Substitutions in a nanobody designed against Cmr5

The target is the CRISPR type III-B/RAMP module-associated protein Cmr5 from Bacillota.

Target sequence: MANLNIDSFVNLLGFNINKGCNNDEKRGFIDKALGVLVNDGVYAYYVFCKAKSKDNNKKSEETEKNDSSIEKIFIEYVVNEINNTKDLKEYFKNELKENNGKINYELFFRNLSKDLHKLLFFRDILERALIYARYHAKAAKKGGSNG

Starting nanobody (VHH), numbered sequentially rather than by an antibody scheme: QVQLQESGGGLVAAGGSLRLSCAASGNTFSDLALGWYRQAPGKERELVASITVLDFTNYADSVKGRFTISRDNAKNTVYLAMASLKPEDTAVYYCAASRNGYFVFQLTKPSSWDYWGQGTQVTVSS

A model of the two together, with the target as the first chain:
Amino acid sequence: MANLNIDSFVNLLGFNINKGCNNDEKRGFIDKALGVLVNDGVYAYYVFCKAKSKDNNKKSEETEKNDSSIEKIFIEYVVNEINNTKDLKEYFKNELKENNGKINYELFFRNLSKDLHKLLFFRDILERALIYARYHAKAAKKGGSNG
Amino acid sequence: QVQLQESGGGLVAAGGSLRLSCAASGNTFSDLALGWYRQAPGKERELVASITVLDFTNYADSVKGRFTISRDNAKNTVYLAMASLKPEDTAVYYCAASRNGYFVFQLTKPSSWDYWGQGTQVTVSS
């Protein structure tokens, strides 16, 4: 990981996660996802985010809705940003498998769970990014402007 | 893997309007960022408008306020609504798609786009 500035990467993730959360419901999901990550771990986080996306595949009239963007923000963007960062792509190369040129996210999280050092590193990145996103989301909620 | 087909080009008088369409096949359309480029004779291909996977939009300064990009995931189609057309808008317009464009900063270069259409001619007469 020579020359990787992990703090800059984490800040980029957190900023964009919050930017993707463009309403109060999505901003509130940051806290829920962080809680699952901290209390139950990385794979539980993955399952939790996918479950919320699936529950809202068929948009309902009645409700609160998470649109399909939860999975795109909290799973796909995060893994894609790793894949777009030279040193992180190399570090996670065995976990970043593709089907037809698209990352296999289920396989990424499954393979990550088989390597404790990589799992803990990924968890640290994700947790720090979500904490940053949460702070940004709380500031936007109070200010009425979300940046 | 993804095939893009533009339509809606043609000859239009200055001040007129035109809507370009680009139909995509072969992949889940909602996972794609989409963009419109144009190329006039003897010029380099330039970005006109883009829309990310998360629906963030970006426009070239020369078209802001006149052109609107939009997408319809149910029809697997991206549109470019062009109004107040000028002769300077005359070009071949190309549709482009990317699997990894969630935010605008990821789509600033032609190399960021994985798939390209064949192009459709737009000619604006004075």
């Amino acid at each position: 990981m020579a020359n990787l500035n992990i703090d800059s990467f984490v800040n980029l993730l957190g900023f964009n996660i919050n930017k993707g959360c463009n309403n109060d419901e999505k901003r509130g999901f940051i806290d829920k996802a962080l809680g699952v990550l901290v209390n139950d771990g990385v794979y539980a986080y993955y399952v939790f985010c996918k479950a919320k996306s699936k529950d809202n595949n068929k948009k309902s009239e009645e409700t609160e809705k998470n649109d399909s963007s939860i999975e795109k923000i909290f799973i796909e963007y995060v893994v894609n940003e790793i894949n777009n960062t030279k040193d992180l792509k190399e570090y996670f190369k065995n976990e970043l498998k593709e089907n037809n040129g698209k990352i296999n996210y289920e396989l990424f999280f499954r393979n990550l769970s088989k390597d404790l050092h990589k799992l803990l590193f990924f968890r640290d990145i994700l947790e720090r990014a979500l904490i940053y996103a949460r702070y940004h989301a709380k500031a936007a909620k109070k200010g009425g402007s979300n940046g | 893997q993804v095939q893009l087909q533009e339509s809606g080009g043609g000859l239009v008088a200055a001040g007129g309007s035109l809507r370009l369409s680009c139909a995509a096949s072969g992949n889940t359309f909602s996972d794609l960022a989409l963009g419109w480029y144009r190329q006039a004779p003897g010029k380099e291909r330039e970005l006109v408008a883009s829309i990310t996977v998360l629906d963030f939009t970006n426009y070239a300064d020369s078209v802001k306020g006149r052109f609107t990009i939009s997408r319809d995931n149910a029809k697997n189609t991206v549109y470019l609504a062009m109004a107040s057309l000028k002769p300077e808008d005359t070009a071949v317009y190309y549709c482009a798609a990317s699997r990894n464009g969630y935010f605008v900063f990821q789509l600033t270069k032609p190399s960021s786009w994985d798939y390209w259409g064949q192009g459709t001619q737009v000619t604006v007469s004075s």

Every structure and every statement about binding here comes from computation, with no experimental measurement behind it.

1. Changing aspartate 31 to glutamate in CDR1 gives a mutant that ranks worse than the starting design, which serves as the baseline. The binder's Asp31 forms salt bridges with target Lys72 and Lys102, despite the like charge of target Glu76 nearby. Glu31 keeps only the bridge to Lys102. Since the charge is unchanged, the extra methylene probably places the carboxylate where it cannot serve both lysines.

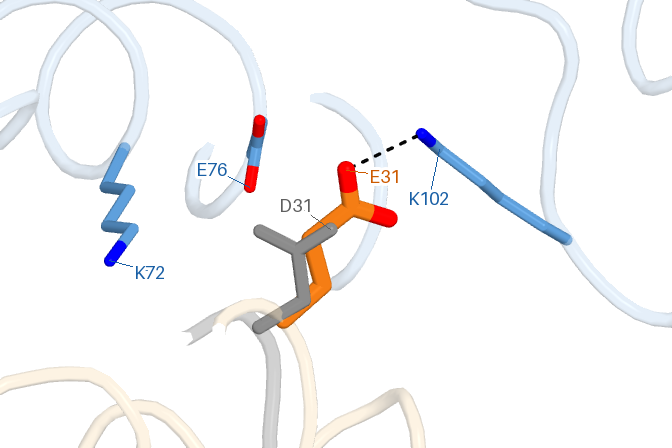
Aspartate 31 to glutamate beside target Lys72, Glu76 and Lys102, with the old side chain gray, the new one orange and target residues blue. Only one of the repeated predictions is pictured each time, with dashes for its possible hydrogen bonds; some don't hold up in repeat predictions, and the text doesn't count them.

2. With asparagine 58 to lysine in CDR2, and phenylalanine 103 to serine and glutamine 106 to proline in CDR3, predicted affinity is far lower. In the baseline, Asn58 has no stable partner, Phe103 lies against target Asn16, Lys19, Gly20 and Tyr77, and Gln106 hydrogen-bonds to target Glu81. The mutant cannot be placed reliably on the target, and this comparison alone does not separate the three effects.

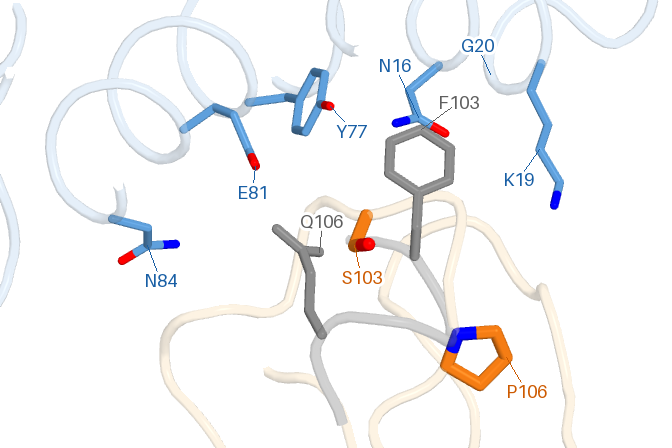
Phenylalanine 103 to serine and glutamine 106 to proline, overlaid on the baseline pose near target Asn16, Lys19, Tyr77 and Glu81.

3. Glutamine 106 to proline on its own also ranks far worse. No dependable pose emerges, so this substitution is enough to account for the preceding loss. Proline lacks the side-chain amide that bonds to target Glu81. It also removes a backbone NH and restricts backbone rotation, which may distort CDR3.

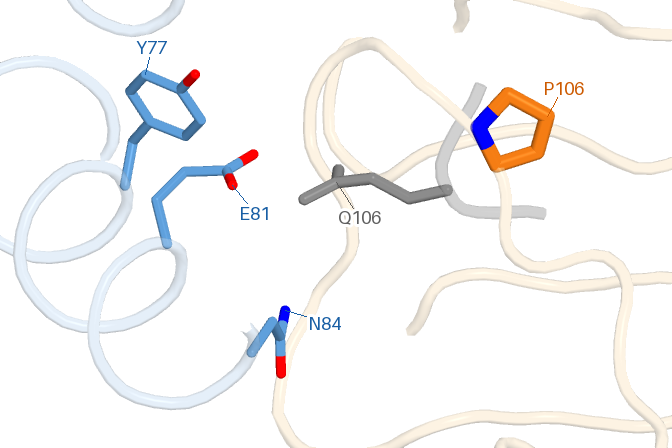
Glutamine 106 to proline, with target Tyr77, Glu81 and Asn84.

4. A mutant combining serine 30 to glutamate in CDR1, valine 53 to alanine in CDR2 and phenylalanine 103 to tyrosine in CDR3 is much less likely to bind, by the model. In the baseline, Ser30 grazes target Lys72 and Val53 rests against it. The substitutions add charge and remove nonpolar surface beside that lysine, while adding a hydroxyl to the ring at binder position 103. The resulting pose is too uncertain to show which matters.

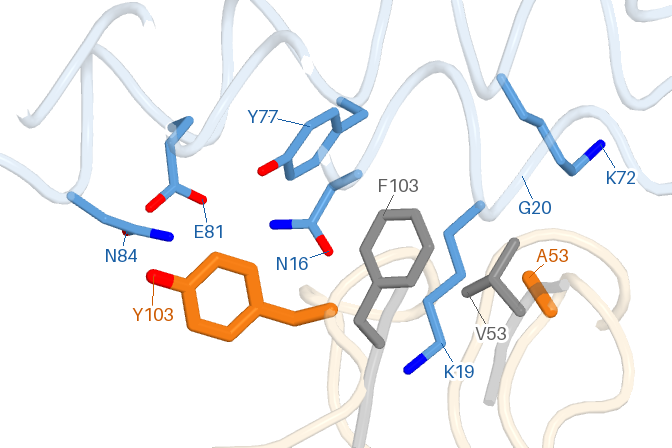
Phenylalanine 103 to tyrosine and valine 53 to alanine, overlaid on the baseline pose near target Asn16, Lys19, Lys72 and Tyr77.

5. Taken alone, valine 53 to alanine lowers predicted affinity sharply. The model again finds no convincing arrangement for the complex, so the other two substitutions are not needed to explain the previous result. Lysine has a hydrocarbon stem beneath its charged tip, and valine's methyl groups plausibly cover that part of target Lys72 in a way alanine cannot.

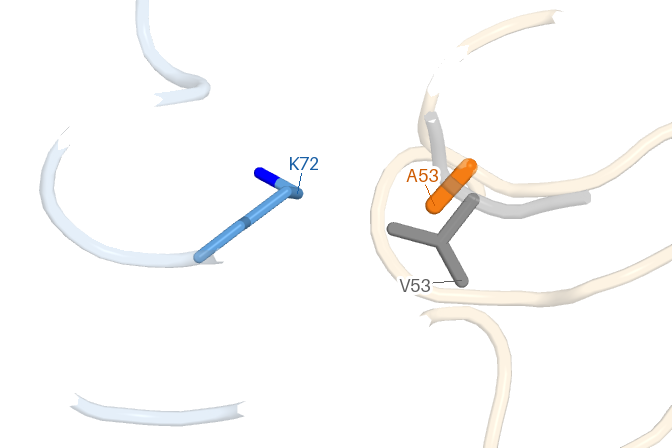
Valine 53 to alanine, overlaid on the baseline pose beside target Lys72.

6. Aspartate 31 to alanine, together with leucine 54 to serine and phenylalanine 56 to tyrosine in CDR2, ranks worse. The binder adopts a different pose, in which Ala31 has no steady partner and the salt bridges from that position are gone. Ser54 only brushes target Lys72, whereas leucine lay against target Ile73, and the ring at position 56 moves from target Lys19 to Lys65 and Asn66. Lost charge pairing and lost nonpolar contact may both contribute.

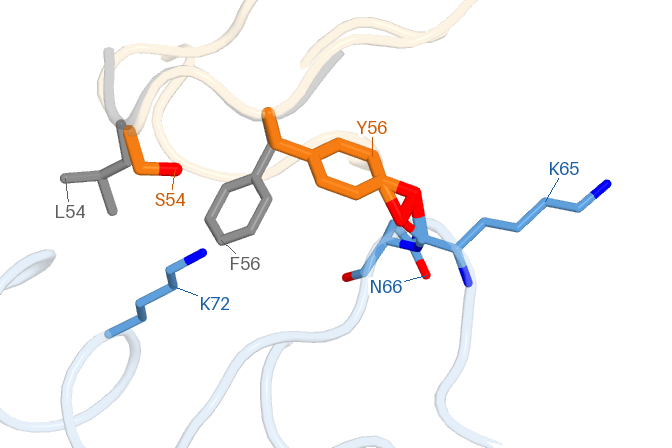
Phenylalanine 56 to tyrosine and leucine 54 to serine near target Lys65, Asn66 and Lys72, with the baseline overlaid on the mutant pose.

7. Predicted affinity falls steeply on changing leucine 54 to isoleucine. The baseline's Leu54 contacts target Ile73, but the mutant has no trustworthy pose to compare. These side chains match in size and are both hydrophobic, so shape is the likely cause: isoleucine branches next to the backbone and may crowd the CDR2 loop.

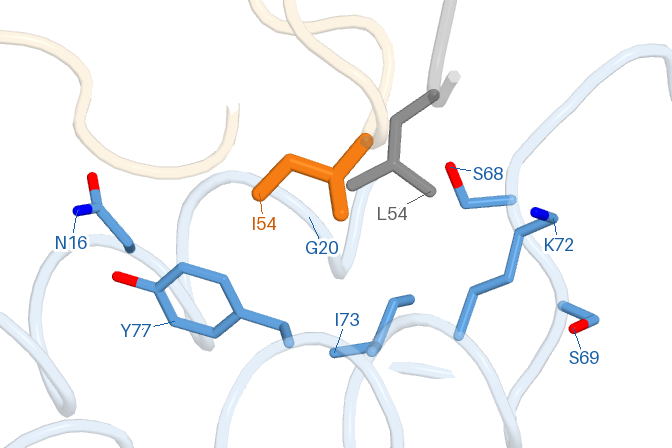
Leucine 54 to isoleucine, with target residues including Lys72, Ile73 and Tyr77.

8. Changing phenylalanine 105 to asparagine in CDR3 gives higher predicted affinity. The ring's contact with target Leu12 is replaced by a hydrogen bond to target Asn16. Elsewhere, the binder's Gln106 comes to rest against target Tyr77, while its Leu54 leaves target Ile73. A small amide may suit this spot by pairing with a polar neighbour and letting the loop settle. This mutant becomes the baseline.

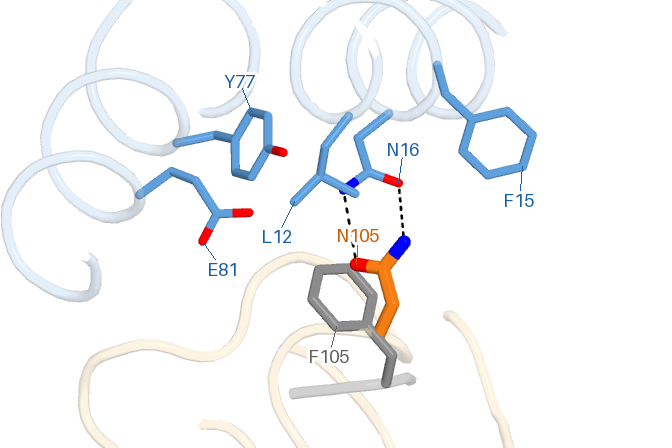
Phenylalanine 105 to asparagine, with target Leu12, Phe15, Asn16, Tyr77 and Glu81.

9. Against the new baseline, valine 53 to isoleucine ranks far worse. The pose shifts, taking binder residue 53 from target Lys72 to only glancing contact with target Asn80 and Asn84. The binder's Asp31 also loses its salt bridge to target Lys102. Since both a smaller and a larger side chain do poorly here, the position appears closely fitted to valine.

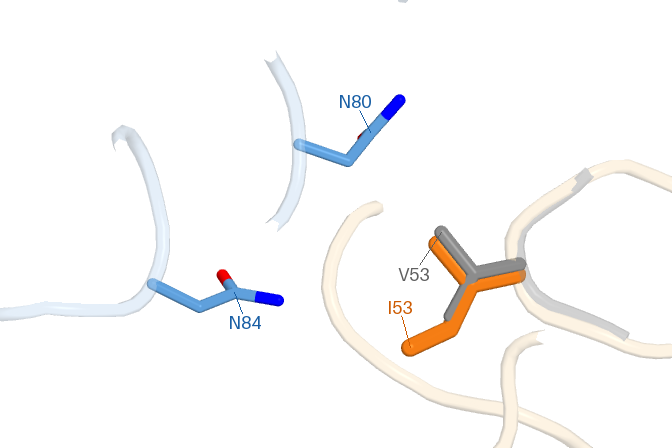
Valine 53 to isoleucine near target Asn80 and Asn84, with the baseline overlaid on the mutant pose.

10. Glutamine 106 to proline, now in the presence of the binder's Asn105, makes binding far less likely by the model. Gln106 lies against target Tyr77 in this baseline, and with proline the complex cannot be modelled with confidence. The same result in two backgrounds suggests that the loop needs either the glutamine side chain or a backbone shape that proline forbids.

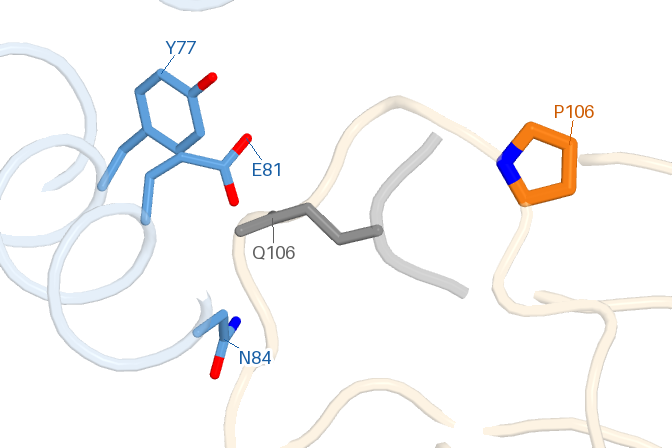
Glutamine 106 to proline, overlaid on the baseline pose near target Tyr77, Glu81 and Asn84.

11. Combining valine 53 to isoleucine, asparagine 105 to tyrosine and glutamine 106 to proline leaves predicted affinity much lower. The replaced residues contact target Lys72, Asn16 and Tyr77, respectively, and no reliable pose remains. The substitutions at 53 and 106 are each very damaging alone, so little can be learned about tyrosine at binder position 105.

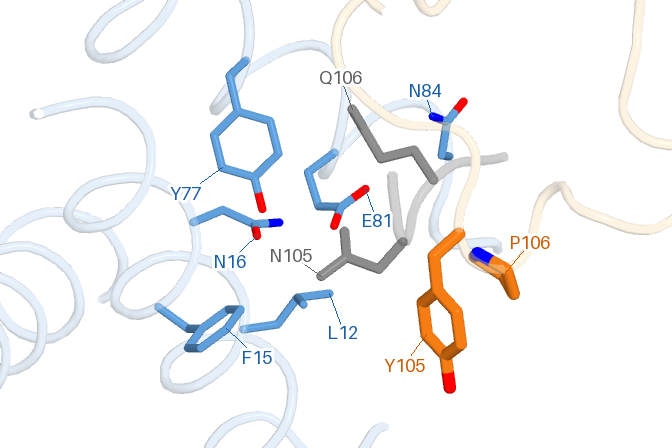
Asparagine 105 to tyrosine and glutamine 106 to proline, overlaid on the baseline pose near target Leu12, Asn16, Tyr77 and Glu81.

12. The mutant with phenylalanine 103 to arginine ranks worse. Whereas the ring sits against target Asn16, Lys19, Gly20 and Tyr77, arginine meets target Asn84 in a shifted pose. The binder's Leu54 gains target Ile73 and Tyr77, and its Phe56 gains target Asn16. However, binder Arg99, Asn105 and Gln106 lose their respective contacts with target Gly101, Asn16 and Tyr77. A long cationic side chain may be unwelcome near Lys19, and the CDR2 gains apparently do not compensate.

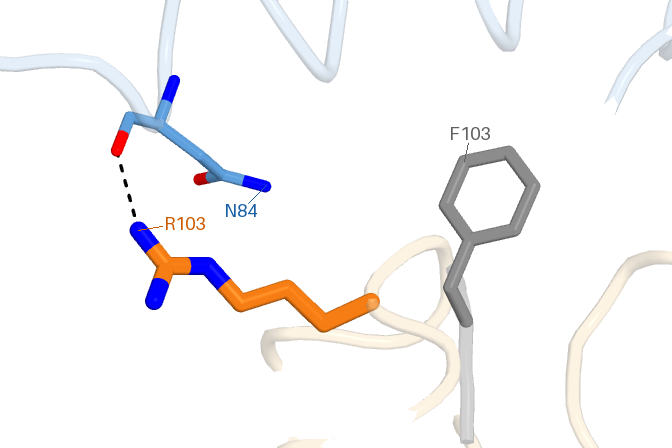
Phenylalanine 103 to arginine beside target Asn84, with the baseline overlaid on the mutant pose.

13. By the model, binding is far less likely with leucine 54 to phenylalanine, phenylalanine 56 to asparagine and phenylalanine 103 to tyrosine. In the baseline, Leu54 touches target Lys72, while Phe56 and Phe103 share the surface at target Lys19 and Gly20. The mutant's placement is unresolved. Added bulk at 54, the missing ring at 56 and the hydroxyl at 103 are all possible causes.

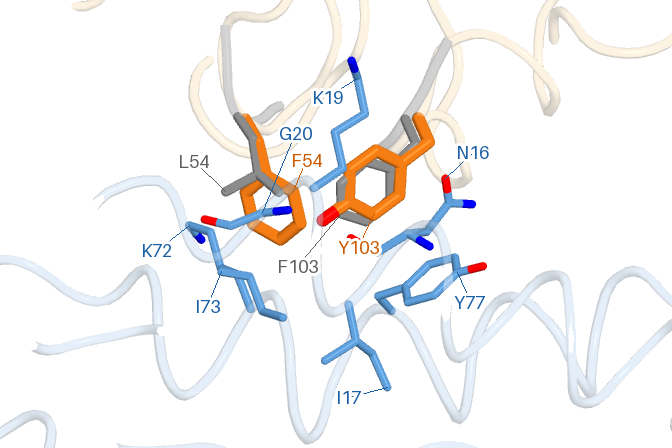
Phenylalanine 103 to tyrosine and leucine 54 to phenylalanine, overlaid on the baseline pose near target Lys19, Gly20, Lys72 and Tyr77.

14. Threonine 108 to leucine in CDR3 leaves predicted affinity essentially unchanged. Neither side chain makes lasting contact with the target, which probably explains why exchanging a small polar residue for a larger nonpolar one matters so little. The substitution is not carried forward.

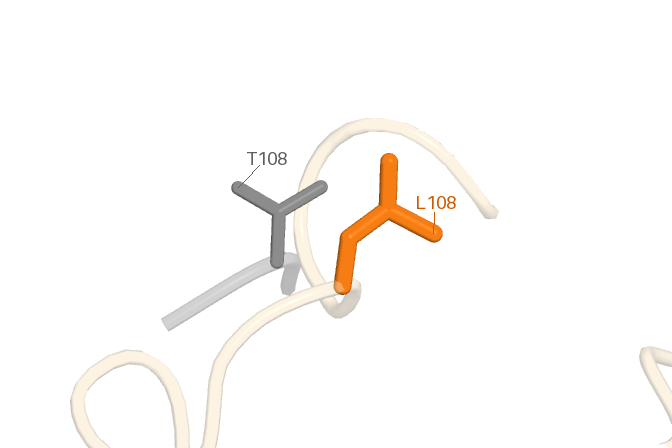
Threonine 108 to leucine, with no target residue close enough to be drawn.

15. Aspartate 31 to threonine, phenylalanine 56 to valine and phenylalanine 103 to isoleucine together rank far worse. They remove the charge that pairs with target Lys72 and Lys102, as well as both rings over target Lys19 and Gly20. Glycine leaves a flat patch on a helix, which branched side chains may cover less well than a ring, but without a credible pose the blame cannot be divided.

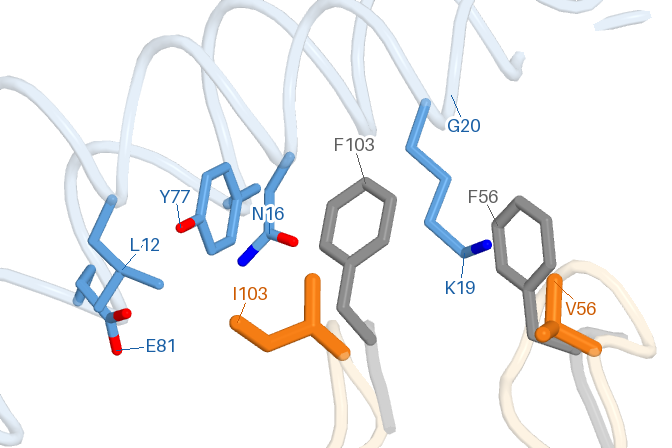
Phenylalanine 103 to isoleucine and phenylalanine 56 to valine, overlaid on the baseline pose near target Asn16, Lys19, Gly20 and Tyr77.

16. Predicted affinity is far lower after changing tyrosine 102 to phenylalanine in CDR3. The ring still lies against target Glu76, Tyr77 and Asn80, but loses the hydrogen bond to Glu76 and the contact with target Lys72. Binder Asn105 and Gln106 also lose their links to target Asn16 and Tyr77. A new backbone hydrogen bond between binder Ser30 and Lys72, and renewed contact between binder Leu54 and target Ile73, do not make up the difference. The hydroxyl thus appears to anchor CDR3.

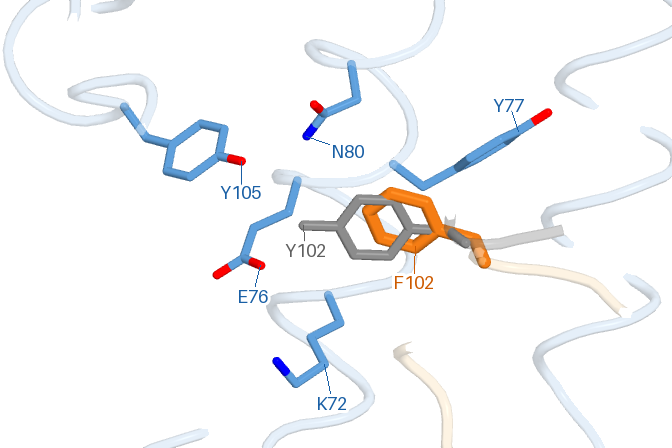
Tyrosine 102 to phenylalanine, with target Lys72, Glu76, Tyr77, Asn80 and Tyr105.

17. A mutant with alanine 33 to glycine in CDR1, aspartate 55 to serine in CDR2 and phenylalanine 103 to serine in CDR3 ranks better and becomes the baseline. Binder residue 33 has no steady target contact before or after, Ser55 newly skims target Asn66, and Ser103 trades the ring's broad contact for a light touch on target Glu81 and Asn84. The pose shifts, bringing binder Leu54, Phe56 and Gln106 against target Tyr77, Asn16 and Asn84, respectively. Binder Arg99, Asn105 and Gln106 lose the same contacts as in mutant 12. Smaller side chains may ease this rearrangement, but the contacts do not clearly explain the opposite outcomes, and no single substitution can be credited.

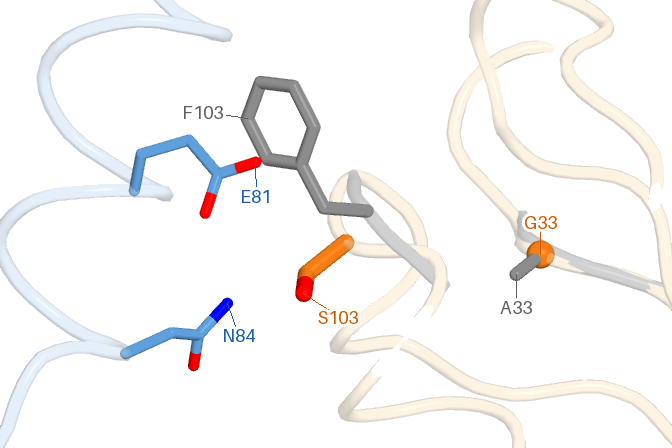
Phenylalanine 103 to serine and alanine 33 to glycine, with target Glu81 and Asn84 and the earlier binder overlaid on the mutant pose.

Mutant 17 is the best design overall, ranking far better than the start and forming a confidently predicted interface. It carries alanine 33 to glycine, aspartate 55 to serine, phenylalanine 103 to serine and phenylalanine 105 to asparagine.

Final sequence: QVQLQESGGGLVAAGGSLRLSCAASGNTFSDLGLGWYRQAPGKERELVASITVLSFTNYADSVKGRFTISRDNAKNTVYLAMASLKPEDTAVYYCAASRNGYSVNQLTKPSSWDYWGQGTQVTVSS

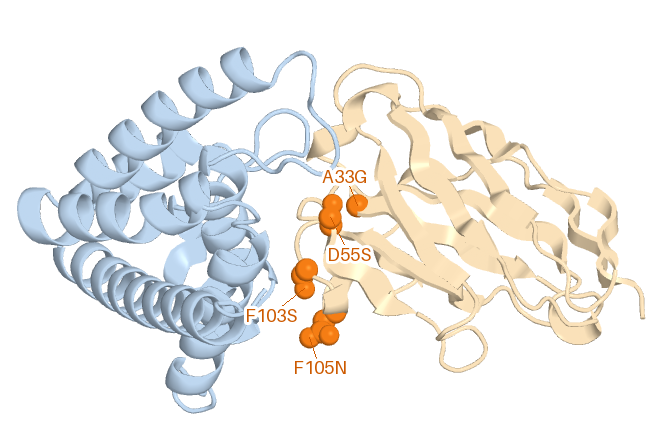
The whole final complex, with the target pale blue, the binder pale orange and side chains that differ from the start as orange spheres.

The predictions favor a binder that closely fits the helical surface of Cmr5 running from Lys72 to Asn84. At binder position 102 they favor tyrosine, whose ring covers this surface and whose hydroxyl bonds to target Glu76. Position 31 is best served by the short acid aspartate, bridging target Lys72 and Lys102. Positions 53 and 54 call for nonpolar side chains of particular shape: valine against target Lys72, and leucine against target Lys72 and Tyr77. In the final model, binder Phe56 covers target Asn16, Lys19 and Gly20, while binder Ser30 and Asn100 hydrogen-bond to target Lys72 and Asn84, respectively, although none of these three is tested alone.

Further along CDR3, the predictions allow small polar residues in place of aromatic ones. Asparagine is preferred to phenylalanine at 105, though its hydrogen bond is absent from the final pose, and serine at 103 is supported only in company with Gly33 and Ser55. The substitutions to avoid, by the model, are proline at 106, arginine at 103, and several that look conservative: glutamate at 31, alanine or isoleucine at 53, isoleucine at 54 and phenylalanine at 102.